User: How does the starting nanobody sit on its target, a DUF3892 domain-containing protein from Microbacteriaceae?

Target: MADYAVTGVTKDDDGDIVEVCGPWGKVSLVTAVQLLRIGSTFYVPLKNNRRADITEVRGTNRPYLRTNWDGTTKNNLEELDPC

Starting nanobody: QVQLQESGGGLVMTGGSLRLSCAVSGRISSINTVAWFRQAPGKEREFVSGMFLVLEETYSADSVKDRFTISRDKTKNTVYLQMNSLKPEDTAVYYCAARGDSDDIDLYDPNDYDYWGQGTQVTVSS

Advisor: All structures and binding effects here are predictions and may be mistaken. Numbering is sequential along each chain, not antibody-style.

The nanobody's CDR2 covers a target helix and nearby residues: Phe52 lies against Thr31, Gln34, Leu35 and Ile38, Leu55 against Tyr4, Trp24 and Val27, and Tyr59 against Ile38, while Glu57 hydrogen-bonds to Tyr4 and Ser40. CDR1's Asn32 bonds to target Thr31. In CDR3, Asp101 bonds to target Ser28 and Thr31, and Ile105 and Leu107 meet Gln34.

User: Taking that as the baseline, what about glycine in place of Phe52 and tyrosine in place of Ser102? The ring covers the target helix, while the serine grazes target Val30.

Advisor: The variant is predicted to be strongly deleterious, with no reliable binding position. Glycine probably leaves a hollow and loosens the loop, though the tyrosine could also contribute.

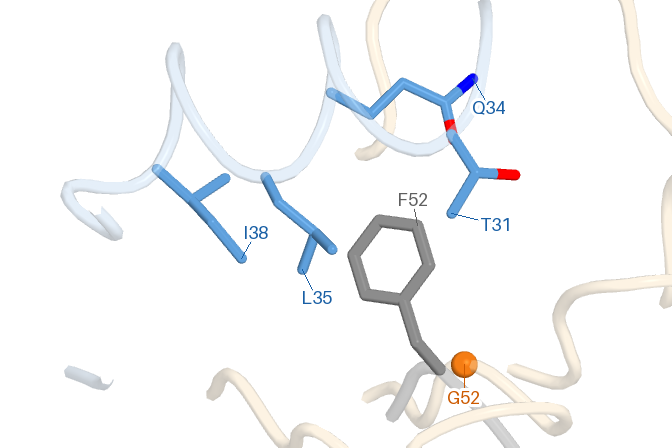
Glycine in place of Phe52, near target Thr31, Gln34, Leu35 and Ile38, with the old side chain gray, the new residue orange and the target blue. Only one of the repeated predictions is pictured each time, with dashes for its possible hydrogen bonds; the text follows the consensus of the predictions, so the two can differ.

User: And aspartate in place of Glu57, which bonds to target Tyr4 and Ser40, with leucine in place of Ile105, which touches Gln34 and Arg37?

Advisor: This pair is predicted to be beneficial and becomes the baseline. Asp57 keeps both bonds, Leu105 additionally reaches target Val30, Val33 and Pro63, and the backbone of nanobody Asp104 bonds to Gln34. The shorter acid or the broader packing could be responsible.

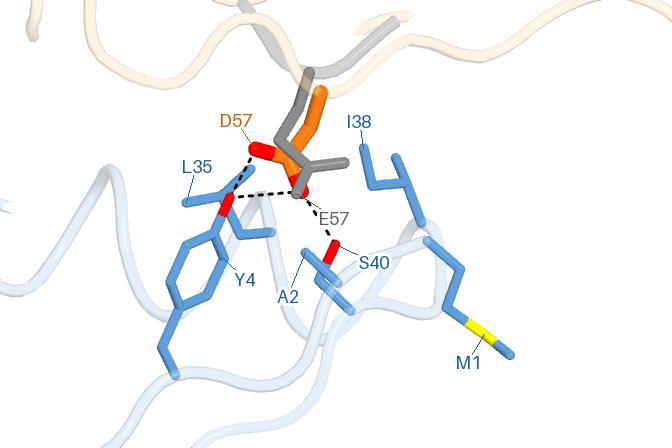
Aspartate in place of Glu57, with target Tyr4, Leu35 and Ser40.

User: Asn32 now hydrogen-bonds to target Thr31 and Gln34. What does phenylalanine in place of Asn32 do?

Advisor: Here it is predicted to be strongly deleterious, and the complex has no dependable arrangement. The ring cannot make those bonds and may not fit these surroundings.

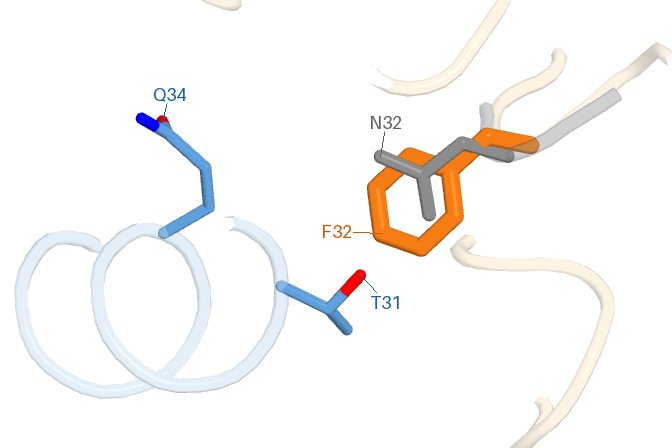
Phenylalanine in place of Asn32, with target Thr31 and Gln34.

User: How about methionine in place of Leu55, against target Tyr4, Trp24 and Val27, plus glutamate in place of Asp57, bonded to Tyr4 and Ser40?

Advisor: The predicted effect is deleterious. The old contacts survive, Met55 adds target Leu35, and Glu57 adds a bond to Ala2's backbone. Extra contacts do not guarantee improvement; longer, more flexible side chains may cost more to hold still.

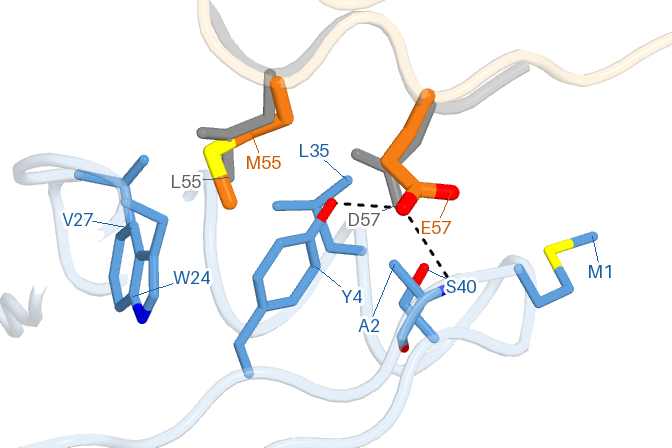
Methionine in place of Leu55 and glutamate in place of Asp57, with target Ala2, Tyr4, Trp24, Val27 and Leu35.

User: Tyr59 rests on target Ile38. What about isoleucine in place of Tyr59?

Advisor: That is predicted to be deleterious. Ile59 still meets Ile38, and nanobody Val54 gains target Val27, but Phe52 loses Thr31 and Leu107 loses Gln34. The broad ring may help seat the neighboring loops.

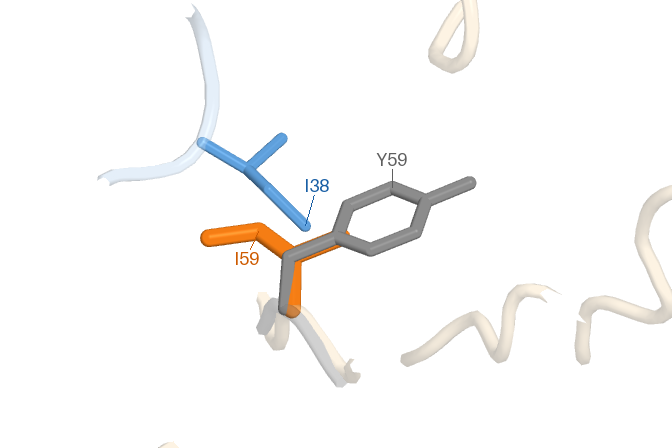
Isoleucine in place of Tyr59, with target Ile38.

User: Suppose phenylalanine in place of Asn32 accompanies glutamate in place of Asp57. The old residues bond to target Thr31 and Gln34, and to Tyr4 and Ser40, respectively.

Advisor: Together they are predicted to be deleterious. Glu57 retains its bonds, but Phe32 only brushes Thr31, apparently giving up polar contacts for little packing.

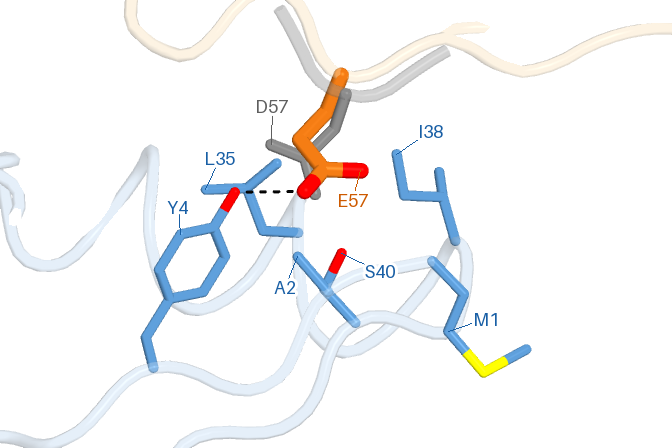
Glutamate in place of Asp57, with target Tyr4, Leu35 and Ser40.

User: What of isoleucine in place of Phe52, on the target helix, with glutamate in place of Asp103, which skims target Val30?

Advisor: The variant is predicted to be beneficial, so both substitutions carry forward. Ile52 holds target Gln34, Leu35 and Ile38 but releases Thr31, and Glu103 skims Val30 and Asn61. Nanobody Val54 gains Val27 and Asp101 gains Val30, while Leu105 loses Val30 and Asp104 its bond to Gln34. A smaller hydrophobic residue may let the loops settle better, though its effect is not isolated.

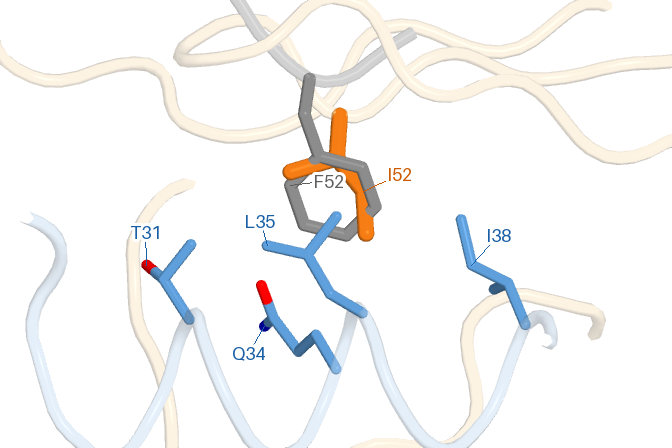
Isoleucine in place of Phe52, with target Thr31, Gln34, Leu35 and Ile38.

User: And alanine in place of Asp57, the partner of target Tyr4 and Ser40, with isoleucine in place of Leu105, which lies on Val33, Gln34 and Arg37?

Advisor: The prediction is neutral, and the baseline stands. Ile105 keeps the same partners, while Ala57 loses the hydrogen bonds and makes only faint contact. Those bonds may bring little net gain, since polar groups must shed water to form them, or the substitutions may offset each other.

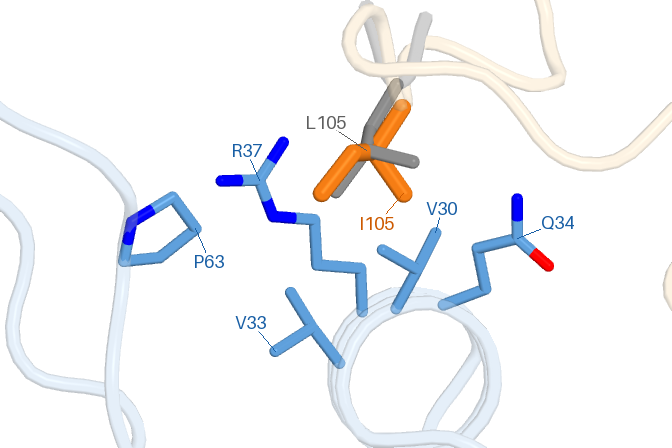
Isoleucine in place of Leu105, with target Val33, Gln34 and Arg37.

User: In this baseline Asn32 bonds only to target Thr31. How does phenylalanine in place of Asn32 fare?

Advisor: It is predicted to be beneficial and joins the baseline. Phe32 packs against target Thr31 and Gln34. Nanobody Asp57 and Thr58 engage Met1, and Ser102's backbone bonds to Gln34, although Asp101 loses Val30 and Thr31, and Leu105 stops packing against Gln34. Only positions 52 and 103 differ from the earlier attempt with this substitution alone. Plausibly, removing the Phe52 ring from beside Thr31 makes room for this one.

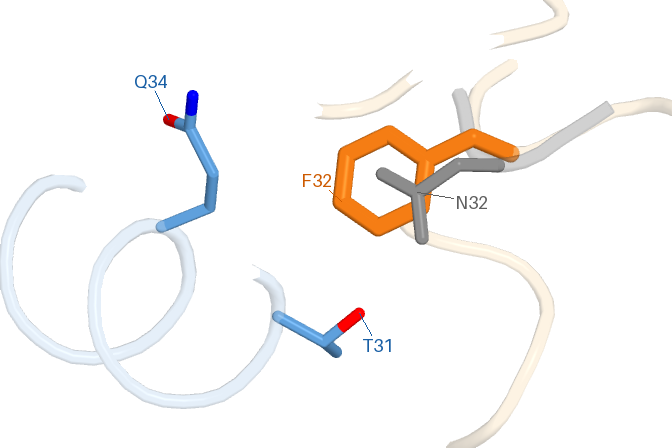
Phenylalanine in place of Asn32, with target Thr31 and Gln34.

User: What about leucine in place of Tyr59, on target Ile38, and asparagine in place of Leu107, lightly touching Gln34 and Ile38?

Advisor: The pair is predicted to be strongly deleterious, leaving no trustworthy docking. Losing the ring and adding a polar group may both weaken the cover around Ile38.

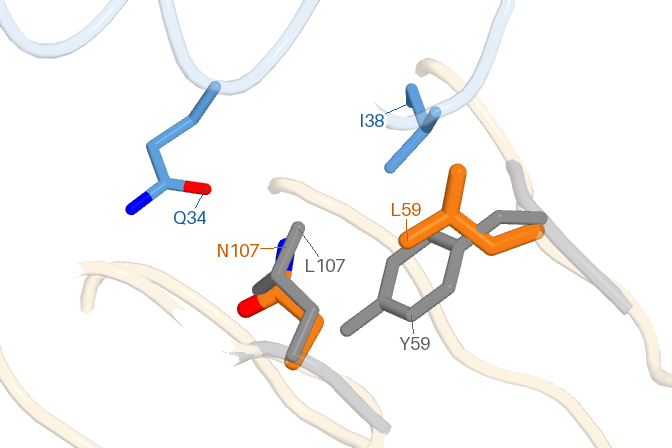
Leucine in place of Tyr59 and asparagine in place of Leu107, overlaid on the earlier design's pose, with target Gln34 and Ile38.

User: Ile52 touches target Gln34, Leu35 and Ile38, and Val54 touches Val27. What happens with threonine in place of Ile52 and leucine in place of Val54?

Advisor: A strongly deleterious effect is predicted, with the nanobody's placement uncertain. Threonine's hydroxyl probably suits the greasy Leu35 and Ile38 poorly, and the larger leucine might crowd Val27.

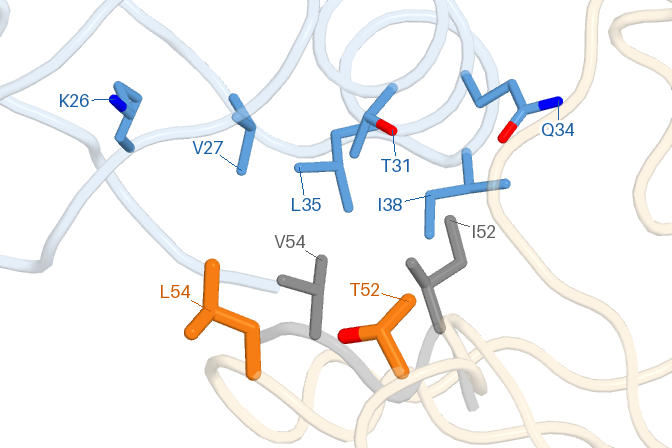
Threonine in place of Ile52 and leucine in place of Val54, with target Val27, Gln34, Leu35 and Ile38.

User: And serine in place of Asp57 with valine in place of Thr58? Both old residues bond to target Met1's backbone, and Asp57 also to Tyr4 and Ser40.

Advisor: This is predicted to be deleterious. Those bonds vanish, both new residues make only glancing contact, and nanobody Leu55 loses target Val27, though Glu103 gains Val30. Since alanine was tolerated at 57 before the Met1 contacts formed, the cost may lie in losing those or in valine reshaping the backbone.

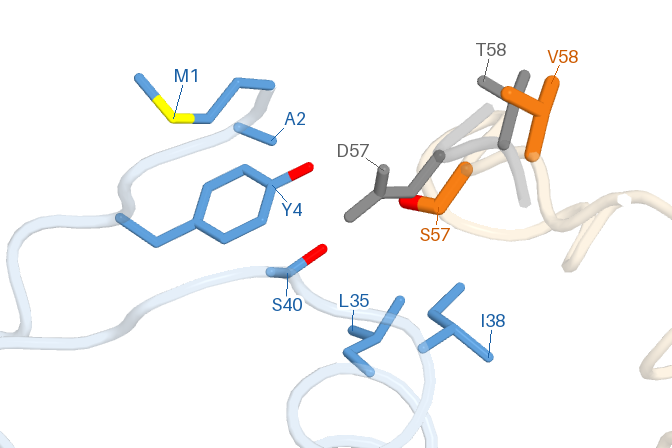
Serine in place of Asp57 and valine in place of Thr58, with target Met1, Tyr4 and Ser40.

User: How about tyrosine in place of Phe32, against target Thr31 and Gln34, with arginine in place of Tyr59, against Ile38?

Advisor: The variant is predicted to be strongly deleterious, and no convincing complex emerges. The added hydroxyl may lack room, or charged arginine may cover Ile38 poorly.

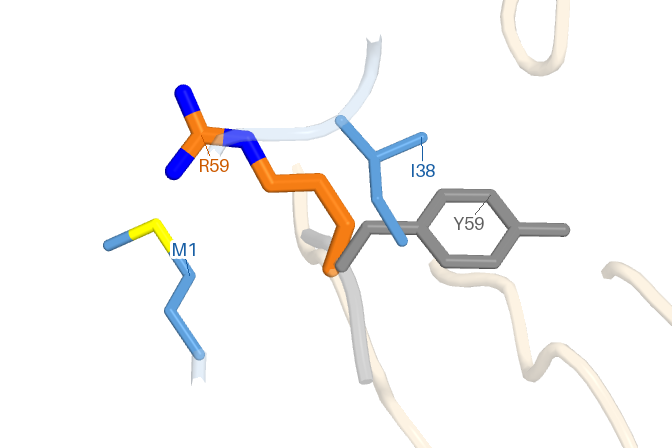
Arginine in place of Tyr59, with target Met1 and Ile38.

User: What does isoleucine in place of Phe32 do at that same Thr31 and Gln34 surface?

Advisor: It is predicted to be strongly deleterious. Ile32 scarcely reaches either residue, and Leu105's backbone loses a bond to target Gln34, despite Asp101 gaining Val30 and Glu103 gaining Arg62. Hydrophobicity alone seems insufficient without the ring's reach and flat face.

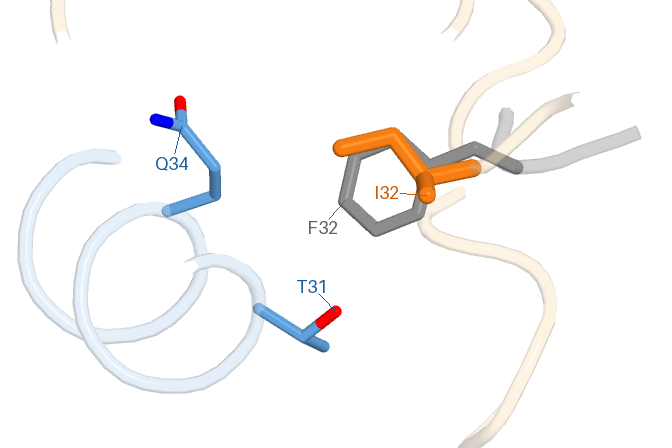
Isoleucine in place of Phe32, with target Thr31 and Gln34.

User: Neither Arg99 nor Asp101 now touches the target consistently. What about valine in place of Arg99 and leucine in place of Asp101?

Advisor: The pair is predicted to be beneficial and becomes the baseline. Leu101 packs against target Val30, while Val99 makes no lasting contact. Nanobody Val54 loses Val27, and Ser102 its bond to Gln34. Trading an idle charge for hydrophobic packing is a plausible reason, but Val99 could help by shaping the loop.

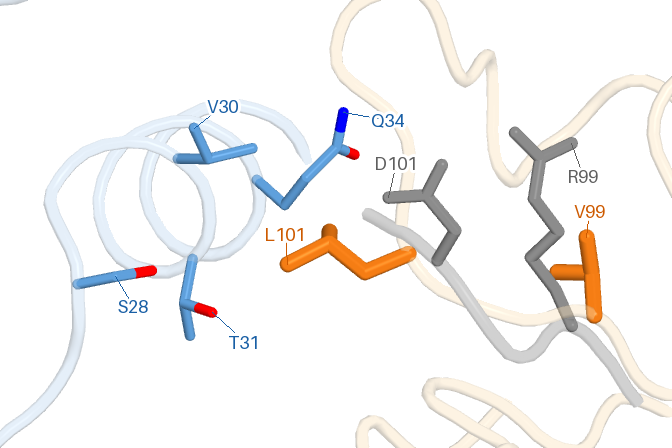
Valine in place of Arg99 and leucine in place of Asp101, with target Ser28, Val30 and Thr31.

User: And isoleucine in place of Phe32, on target Thr31 and Gln34, with valine in place of Tyr59, on Ile38?

Advisor: The predicted outcome is strongly deleterious. Val59 keeps Ile38 and Val54 regains Val27, but Ile32 makes little contact, and nanobody Leu105 and Leu107 lose their hold on target Gln34. Smaller branched side chains apparently cannot stand in for the rings.

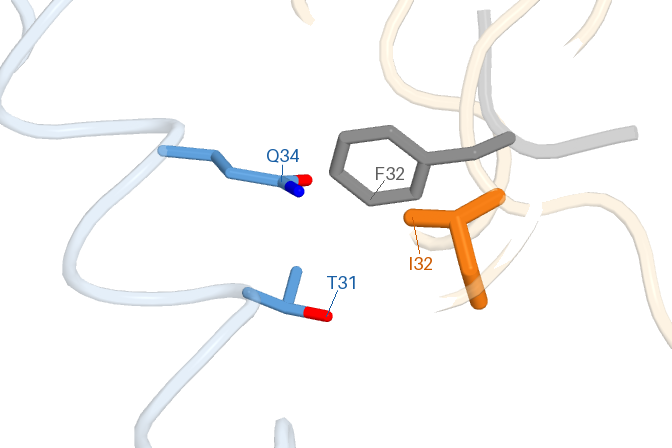
Isoleucine in place of Phe32, with target Thr31 and Gln34.

User: What about isoleucine in place of Tyr59 alone, where the tyrosine still meets target Ile38?

Advisor: On this baseline it is predicted to be strongly deleterious. Ile59 touches target Met1 as well as Ile38, and Val54 regains Val27, yet Leu107 again loses Gln34. That recurring loss suggests Tyr59 helps position CDR3.

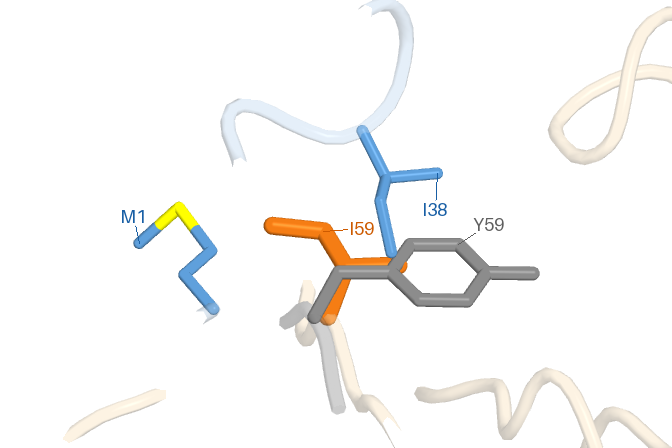
Isoleucine in place of Tyr59, with target Met1 and Ile38.

User: Which design is best overall, and what does this target want?

Advisor: The best carries Phe32, Ile52, Asp57, Val99, Leu101, Glu103 and Leu105. It is predicted to bind far better than the start, with a confidently modelled interface.

Final nanobody: QVQLQESGGGLVMTGGSLRLSCAVSGRISSIFTVAWFRQAPGKEREFVSGMILVLEDTYSADSVKDRFTISRDKTKNTVYLQMNSLKPEDTAVYYCAAVGLSEDLDLYDPNDYDYWGQGTQVTVSS

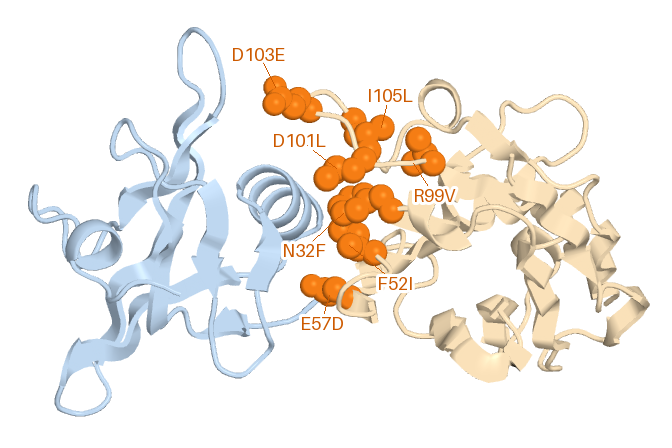
The final complex, with the target pale blue, the nanobody pale orange and side chains that differ from the start as orange spheres.

The predictions favor close, largely hydrophobic cover of the target helix. Nanobody position 52 suits isoleucine against Gln34, Leu35 and Ile38. Position 32 suits phenylalanine against Thr31 and Gln34, but only in designs already carrying Ile52 and Glu103. Tyrosine is preferred at 59, over Ile38, as every variant replacing it fares worse.

Around that core, the favored design has Leu55 on target Tyr4, Trp24 and Val27, a short acid at 57 bonding to Met1, Tyr4 and Ser40, and Thr58's backbone paired with Met1. In CDR3, Leu101 and Glu103 cover target Val30, while Leu105's backbone and Leu107's side chain hold Gln34.

The predictions argue against swapping the rings at 32 and 59 for branched side chains, and probably against bulky rings at both 32 and 52. With less certainty, because they appear only in paired substitutions, they also disfavor glycine or threonine at 52, longer side chains at 55 and 57, and asparagine at 107.